Scientist: The target is a cyclophilin-like domain-containing protein from Bacillota: MAYQGWTEPIEQVGATDESKNENSHAVDGRIKLTFNNEEVIVKMDDNPTSRDFIRLLPLTLTLEDYAGTEKINYLEKRLSTVDAPSGIDPSVEDFTYYSPWGNMAIFYKDFHYSNGLIKLGKIESGIEKLANMTGIFTVKIEKMD

The starting antibody Fv, numbered sequentially along each chain, is: VH: QVQLVQSGAEVKKPGASVKVSCKASGYPADNYRIHWVRQAPGQGLEYMGWINRDNGKTNYAQKFQGRVTMTRDTSISTVYMEVRRLRSDDTAVYYCATVHYDRDVWGQGTLVTVSS VL: DIVMTQSPSSLSASVGDRVTITCRASQNIRYPLHWYQHEPGKAPKLLIYAADYLAGGVTSRFSGSGSGTDFTLTISTLQPEDFATYYCLQQRSYPRTFGGGTKVDIK

Predicted structure:
């Protein structure tokens, strides 16, 4: 399967055998979040950090609001920051990782540039379903079939 | 460049209430939580809670539930923190702050003196 | 609530000294441990975030280390402007909680 169905360059043949049943990739580049009888689909970027995240799936974890701008979870393991930019300016629907704290962050508001923030993907639709959740809630995250 | 400007010092008697304002400038939207922290003389910093400027929701540290009310007026980009039934041990400098990861902005502080 | 135990509560030091301040969390907070400098009459100033990241505009005399429950702030060469009170703050859980503070006084 080519990493570039969406974004990636073609690499030298035979450089890696990681593409066998590797957990670092999702079918069609998508993952699914399920919570409170709702479902949200994320289109994942293809970078070292997003591949590390996908390798952890499936996950059942909690999300909580941070700053009134995003839903977060402190991951058990830090993700790779290889080739990551120094930071990004997050937009609504960005699915991200904040490397200094080791948390995923899903933005439902725009915010200013943040050092250490790495984009992993973007929610295709339904961000309001996440934004409207209150308190701490459980989410199941899994690769799309 | 975000700034938080707080209202001036207050002198109050025990049993009264005080309402401290915190006006934000330089932020384009009401999507930040404003946190409140105080420091009594000779004491450390003490976290009080937050208000969400976007939707008005609040979260209070246990010690302050029931005596503290935070409100907002989005038309003037201002939040308020009110302490009721003041006691002498409520004498403190009260700070508002915005906090997002490594980006902190603090108000200048408001001294509230409670004396009989 | 997560209790942050900071030590020492005060210390005396001379300009040029190396100063070390510790903070211990009552439970594993992983990385969201921040250090603040506070001078009377001023707002608290962020020095270190996420245990060991230097905040923008902060001199490299300040450094942080640790993760989990045990954290350290170090001032490598104390300067006159560093005589202040220092606080750790955990941002892992609400309510956020400060350590008790460490007052650094001139000897």
């Amino acid at each position: 399967m080519a990493y570039q169905g969406w974004t990636e360059p073609i690499e030298q043949v035979g450089a890696t055998d990681e593409s066998k049943n590797e957990n670092s990739h999702a079918v069609d580049g998508r993952i699914k979040l399920t919570f409170n009888n709702e479902e949200v689909i994320v289109k994942m970027d293809d970078n070292p950090t997003s591949r590390d995240f996908i390798r952890l799936l499936p996950l059942t974890l909690t999300l909580e609001d941070y700053a009134g701008t995003e839903k977060i979870n402190y991951l058990e393991k830090r993700l790779s920051t290889v080739d990551a930019p120094s930071g990004i300016d997050p937009s609504v629907e960005d699915f991200t990782y904040y490397s200094p704290w080791g948390n995923m962050a899903i933005f439902y508001k725009d915010f200013h540039y943040s050092n250490g923030l790495i984009k992993l993907g973007k929610i295709e639709s339904g961000i309001e379903k996440l934004a409207n959740m209150t308190g701490i809630f459980t989410v199941k995250i899994e690769k799309m079939d | 460049q975000v700034q938080l400007v707080q209202s001036g010092a207050e002198v109050k008697k025990p049993g009264a209430s005080v309402k401290v304002s915190c006006k934000a400038s330089g932020y384009p939207a009401d999507n930040y939580r404003i946190h409140w922290v105080r420091q009594a003389p000779g004491q450390g910093l003490e976290y009080m809670g937050w208000i969400n400027r976007d939707n008005g929701k609040t979260n209070y540290a246990q010690k302050f539930q029931g005596r503290v009310t935070m409100t907002r007026d989005t038309s003037i980009s201002t939040v308020y923190m009110e302490v009721r039934r003041l006691r002498s041990d409520d004498t403190a400098v009260y700070y508002c702050a915005t906090v997002h990861y490594d980006r902190d902005v603090w108000g200048q502080g408001t001294l509230v003196t409670v004396s009989s | 609530d997560i209790v942050m135990t900071q030590s020492p509560s005060s210390l005396s030091a001379s300009v040029g000294d190396r100063v070390t301040i510790t903070c211990r969390a009552s439970q594993n907070i992983r990385y969201p441990l921040h250090w603040y400098q506070h001078e009377p009459g001023k707002a608290p100033k962020l020095l270190i975030y996420a245990a060991d990241y230097l905040a923008g505009g902060v001199t490299s005399r300040f450094s942080g280390s640790g993760s989990g429950t045990d954290f350290t702030l170090t001032i490598s060469t104390l300067q006159p402007e560093d005589f202040a009170t220092y606080y750790c703050l955990q941002q892992r859980s609400y309510p956020r909680t400060f350590g008790g503070g460490t007052k650094v006084d001139i000897k």

Colleague: All structures and binding outcomes here are computed predictions, not measurements.

Scientist: Is replacing heavy-chain tyrosine 101 with leucine predicted to improve on the starting design?

Colleague: No, it is a large step backward. This CDR-H3 tyrosine packs against target Tyr66, Glu70, Tyr98 and Trp101, and hydrogen-bonds to Tyr66, Glu70 and Asn103. Leucine yields no reliable binding mode, probably because it lacks both ring and hydroxyl.

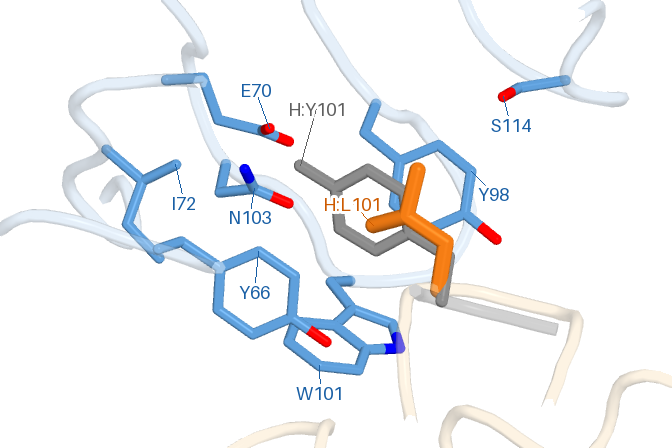
Heavy-chain tyrosine 101 (gray) to leucine (orange), with target Tyr66, Glu70, Tyr98, Trp101 and Asn103 in blue. The close-ups each come from a single predicted structure, whose polar contacts are dashed; the text goes by what most predictions agree on, which may be fewer bonds.

Scientist: How does changing light-chain arginine 30 to asparagine, histidine 34 to phenylalanine and glutamine 91 to tryptophan alter the interaction?

Colleague: The predicted interaction is greatly diminished. Position 30 stays peripheral and the new tryptophan reaches target Tyr66 and Tyr74, but phenylalanine cannot make histidine's hydrogen bond to target Trp101. Heavy-chain Arg103 also loses its bond to target Tyr113.

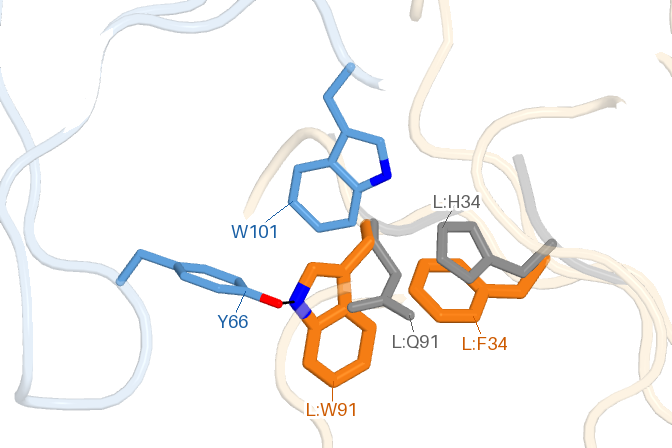
Light-chain glutamine 91 to tryptophan and histidine 34 to phenylalanine, with target Tyr66 and Trp101.

Scientist: Say we change light-chain tyrosine 31 to glutamate and tyrosine 49 to tryptophan. Gain, loss or no real change?

Colleague: A large predicted loss. Tyr31 lies against target Arg78 and Trp101, and framework Tyr49 against target Pro100. The variant cannot be placed confidently, and either replacement could be responsible.

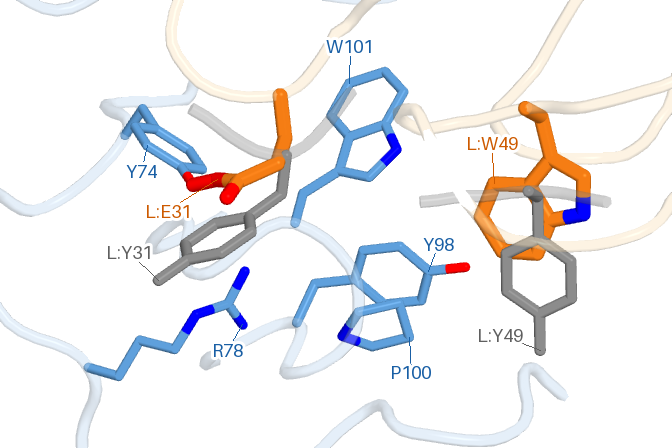
Light-chain tyrosine 31 to glutamate and tyrosine 49 to tryptophan, with target Arg78, Pro100 and Trp101.

Scientist: Do light-chain arginine 30 to glutamine and tyrosine 49 to phenylalanine strengthen or weaken binding?

Colleague: Neither; predicted binding stays about the same. Position 30 still only grazes the target, and phenylalanine keeps the contact with target Pro100. Light-chain His34 loses its hydrogen bond at little apparent cost.

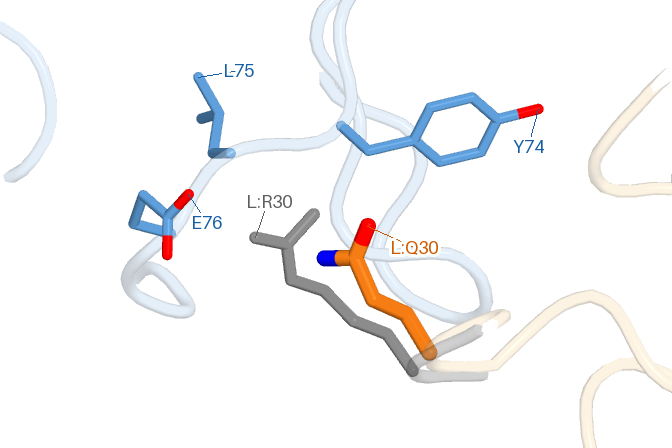
Light-chain arginine 30 to glutamine, with target Tyr74, Leu75 and Glu76.

Scientist: Would changing light-chain tyrosines 31 and 53 to phenylalanine be an improvement?

Colleague: No, a predicted step backward. The rings keep their target partners, Arg78 and Trp101 for position 31 and Pro100 for 53. The His34 bond disappears, as it did in the previous design, so the contacts leave this loss unexplained.

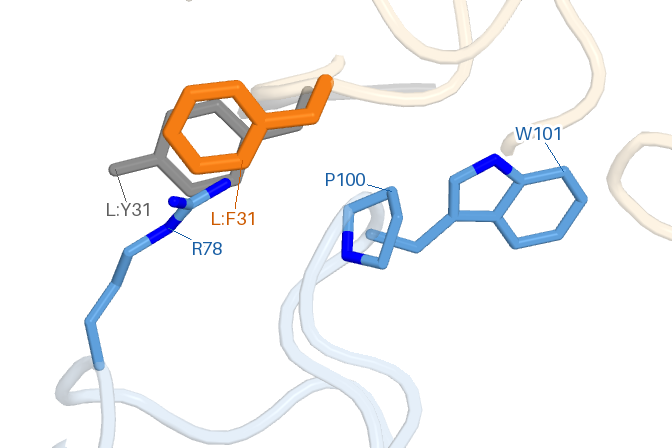
Light-chain tyrosine 31 to phenylalanine, with target Arg78, Pro100 and Trp101.

Scientist: What does light-chain glutamine 91 to leucine do to the interaction?

Colleague: It enhances it in the predictions, and this design becomes the current lead. Both CDR-L3 side chains touch target Trp101, but nonpolar leucine may suit the aromatic surroundings better. Light-chain His34 loses contact, while heavy-chain Asp102 gains a hydrogen bond to target Asn115 and light-chain Arg30 settles against target Tyr74.

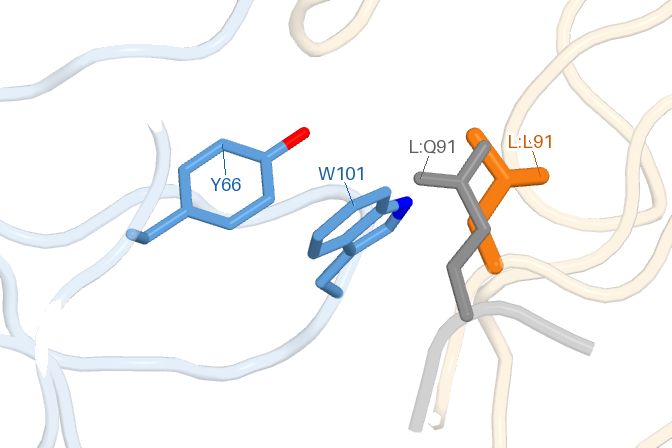
Light-chain glutamine 91 to leucine, with target Tyr66 and Trp101.

Scientist: Suppose we add heavy-chain tyrosine 27 to phenylalanine, heavy-chain tyrosine 101 to valine and light-chain leucine 91 to phenylalanine. Gain or loss?

Colleague: A large predicted loss, with no dependable pose. Tyr27 contacts target His112 and Leu91 target Trp101, but I suspect heavy-chain position 101, where valine, like leucine, cannot supply tyrosine's side-chain hydrogen bonds.

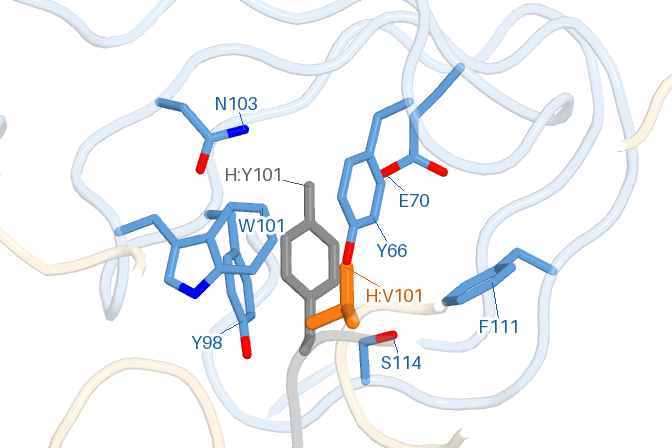
Heavy-chain tyrosine 101 to valine, with target Glu70, Tyr98, Trp101 and Asn103.

Scientist: Are heavy-chain arginine 103 to phenylalanine and light-chain arginine 96 to lysine expected to strengthen or weaken binding?

Colleague: They are predicted to strengthen it, and both enter the current lead. Arg103 rests on target His112 alone, whereas phenylalanine also meets Phe111, plausibly a good aromatic match. Position 96 still just brushes target Tyr66, and heavy-chain Asn31 gains a hydrogen bond to the target Asp110 backbone. Neither replacement can take sole credit.

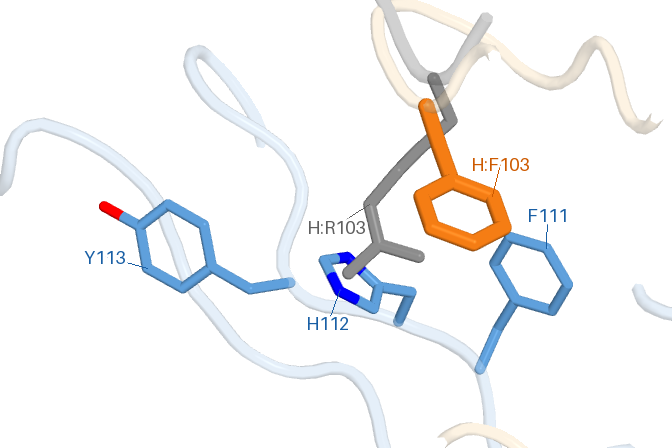
Heavy-chain arginine 103 to phenylalanine, with target Phe111, His112 and Tyr113.

Scientist: Do heavy-chain arginine 33 to phenylalanine, heavy-chain phenylalanine 103 to methionine and light-chain leucine 91 to glycine improve on the current lead?

Colleague: No, predicted binding falls sharply and the placement becomes uncertain. Together they remove Arg33's salt bridge to target Asp65, the ring against target Phe111 and His112, and the side chain against target Trp101.

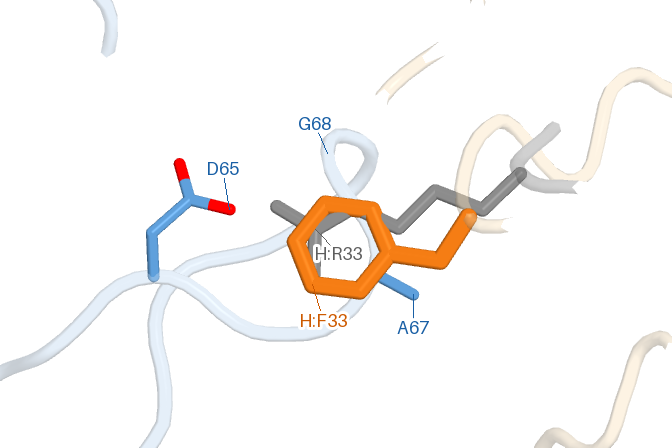
Heavy-chain arginine 33 to phenylalanine, with target Asp65, Ala67 and Gly68.

Scientist: How do heavy-chain asparagine 31 to methionine and light-chain tyrosine 53 to proline affect the interaction?

Colleague: The modelled interaction is diminished. Methionine touches target Asp110 without asparagine's hydrogen bond, and proline gives up the contact with target Pro100. A new bond from heavy-chain His100 to target Thr69 apparently cannot compensate.

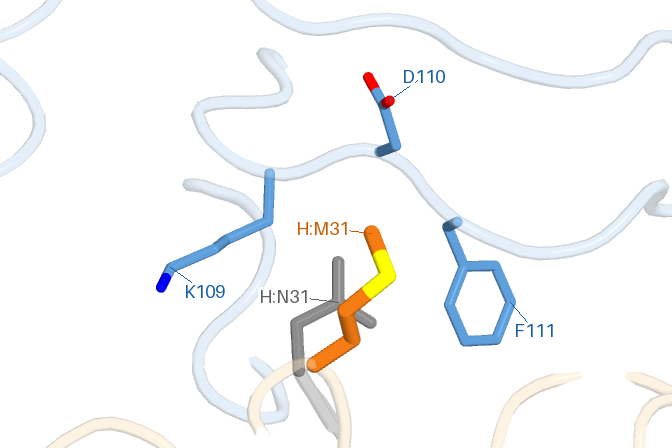
Heavy-chain asparagine 31 to methionine, with target Lys109, Asp110 and Phe111.

Scientist: Say we introduce heavy-chain asparagine 52 to aspartate, light-chain arginine 30 to glycine and light-chain lysine 96 to tryptophan. Gain, loss or neither?

Colleague: A predicted gain, so all three join the current lead. Glycine drops arginine's contacts with target Tyr74, Leu75 and Trp101, tryptophan only skims Tyr66, and aspartate sits near Lys109, perhaps helpfully given their opposite charges. The benefit may be indirect: heavy-chain Asp102 now bonds to the target Asn115 backbone, and light-chain Leu91 trades packing on target Trp101 for a backbone hydrogen bond to Tyr66.

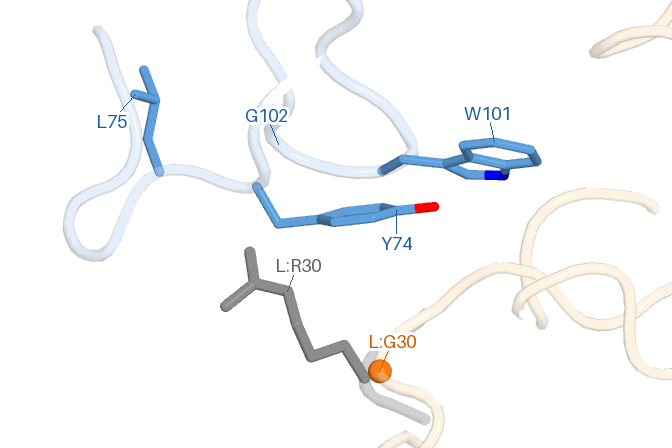
Light-chain arginine 30 to glycine, with target Tyr74, Leu75 and Trp101.

Scientist: Does light-chain arginine 92 to asparagine strengthen or weaken binding?

Colleague: It is predicted to weaken it greatly. Arginine's long side chain lies against target Tyr74, which the shorter asparagine hardly reaches. Both newly gained backbone bonds vanish too, suggesting that this contact helps seat the antibody.

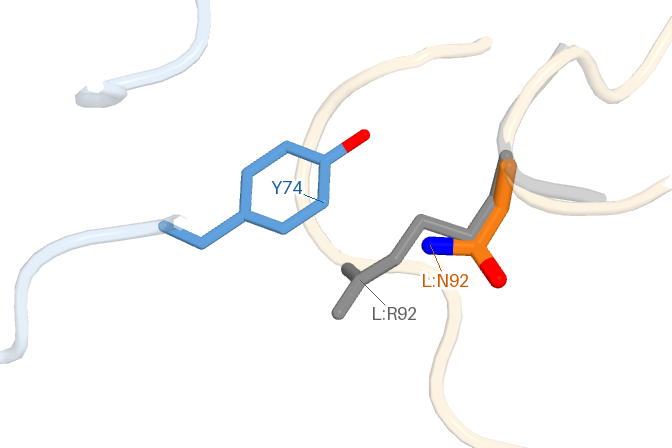
Light-chain arginine 92 to asparagine, with target Tyr74.

Scientist: Is a design with heavy-chain histidine 100 to phenylalanine, heavy-chain tyrosine 101 to isoleucine and light-chain arginine 92 to tyrosine an improvement?

Colleague: No, it is predicted to be far worse, without a trustworthy pose. Both heavy-chain residues hydrogen-bond to target Glu70, which their nonpolar replacements cannot do, and arginine's contact with target Tyr74 is disturbed too.

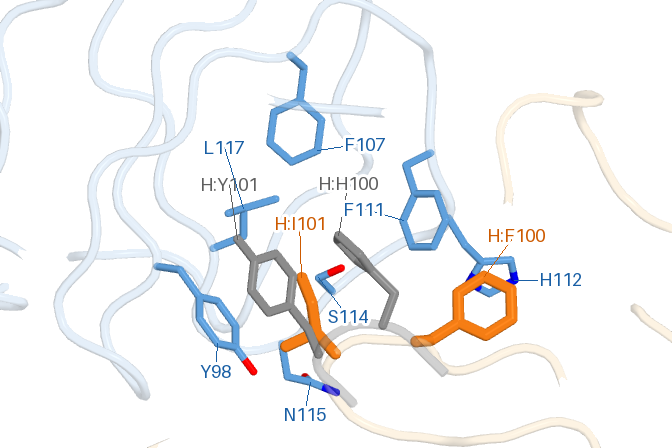
Heavy-chain tyrosine 101 to isoleucine and histidine 100 to phenylalanine, overlaid on the earlier pose, with target Tyr98, Phe107 and Phe111.

Scientist: How does heavy-chain tyrosine 32 to methionine alter the interaction?

Colleague: It leaves the predicted interaction essentially unaltered. Methionine takes over the packing against target Phe111, so a ring seems optional here. The current lead keeps tyrosine.

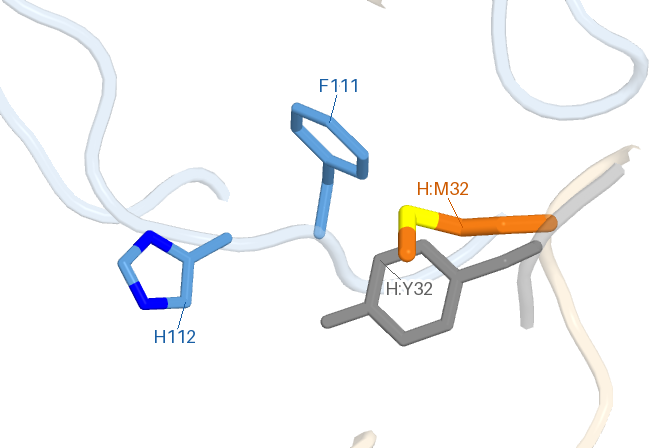
Heavy-chain tyrosine 32 to methionine, with target Phe111 and His112.

Scientist: Take light-chain tyrosine 53 to phenylalanine alone. Gain, loss or no real change?

Colleague: No real change is predicted, and tyrosine stays. Either ring covers target Pro100, so the hydroxyl looks dispensable. That points to light-chain position 31 in the earlier double phenylalanine loss, although the background differs.

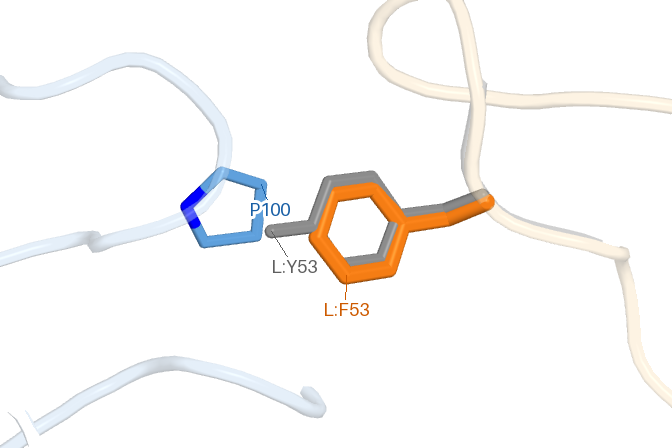
Light-chain tyrosine 53 to phenylalanine, with target Pro100.

Scientist: Would light-chain leucine 91 to tryptophan strengthen or weaken binding?

Colleague: It is expected to weaken it greatly. Tryptophan packs against target Tyr66 and Trp101, and light-chain Arg92 gains a salt bridge to target Glu64, but the backbone bonds involving light-chain 91 and heavy-chain Asp102 disappear. The bulky ring may shift the fit.

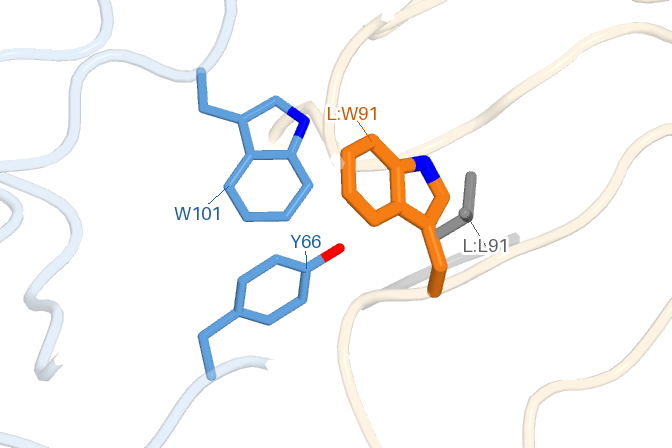
Light-chain leucine 91 to tryptophan, with target Tyr66 and Trp101.

Scientist: Do heavy-chain tyrosine 32 to asparagine and tyrosine 101 to phenylalanine improve on the current lead?

Colleague: No, a predicted step backward. Asparagine loses target Phe111, while phenylalanine keeps aromatic packing but forfeits the bonds to target Glu70 and Asn103. Heavy-chain Asn31 and light-chain Leu91 also lose hydrogen bonds. A pose survives, unlike in designs with aliphatic residues at 101, suggesting that the ring anchors it.

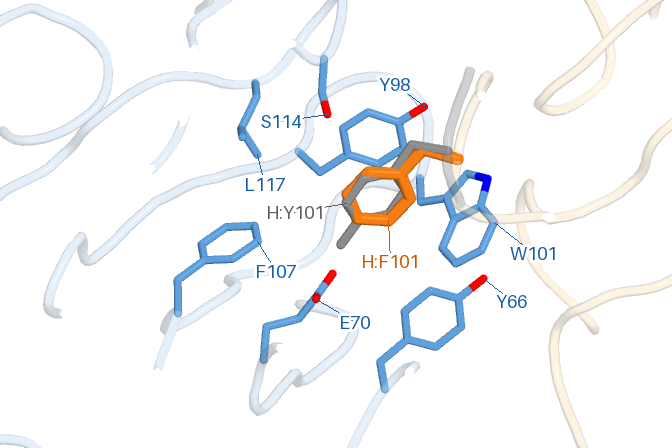
Heavy-chain tyrosine 101 to phenylalanine, with target Tyr66, Glu70, Tyr98 and Trp101.

Scientist: Which design is best overall?

Colleague: The current lead, with heavy-chain Asp52 and Phe103 and light-chain Gly30, Leu91 and Trp96. It has a confidently modelled interface and far better predicted binding than the start: VH: QVQLVQSGAEVKKPGASVKVSCKASGYPADNYRIHWVRQAPGQGLEYMGWIDRDNGKTNYAQKFQGRVTMTRDTSISTVYMEVRRLRSDDTAVYYCATVHYDFDVWGQGTLVTVSS VL: DIVMTQSPSSLSASVGDRVTITCRASQNIGYPLHWYQHEPGKAPKLLIYAADYLAGGVTSRFSGSGSGTDFTLTISTLQPEDFATYYCLQLRSYPWTFGGGTKVDIK

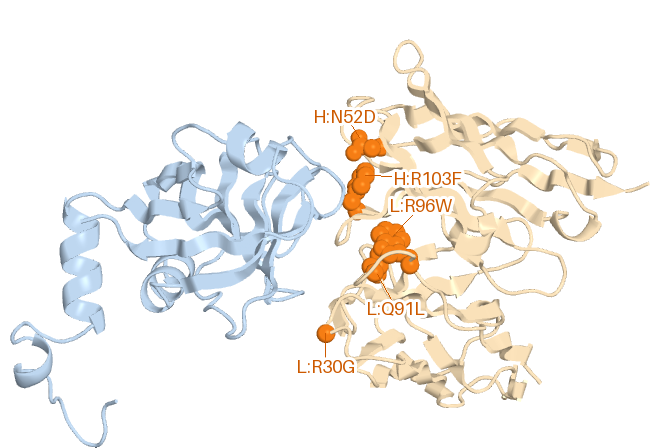
The final complex, target pale blue and antibody pale orange, with changed side chains as orange spheres.

Scientist: What does this target want from a binder?

Colleague: The predictions favor aromatic packing supported by well-placed polar bonds. In the heavy chain, that means Tyr101 against target Tyr98 and Trp101, bonding to Glu70 and Asn103, with His100 also bonding to Glu70. Heavy-chain Arg33 and Asp54 pair with target Asp65 and Lys109, and heavy-chain Asn31 and Asp102 bond to target Asp110 and Asn115. Target Phe111 appears to suit phenylalanine at heavy-chain 103 and tyrosine or methionine at 32.

In the light chain, they favor Tyr31 and Pro32 against target Trp101, a ring at 53 over target Pro100, leucine at 91 and a long arginine at 92 against target Tyr74. They disfavor aliphatic residues at heavy-chain 101, tryptophan at light-chain 91 and shortening light-chain 92 to asparagine.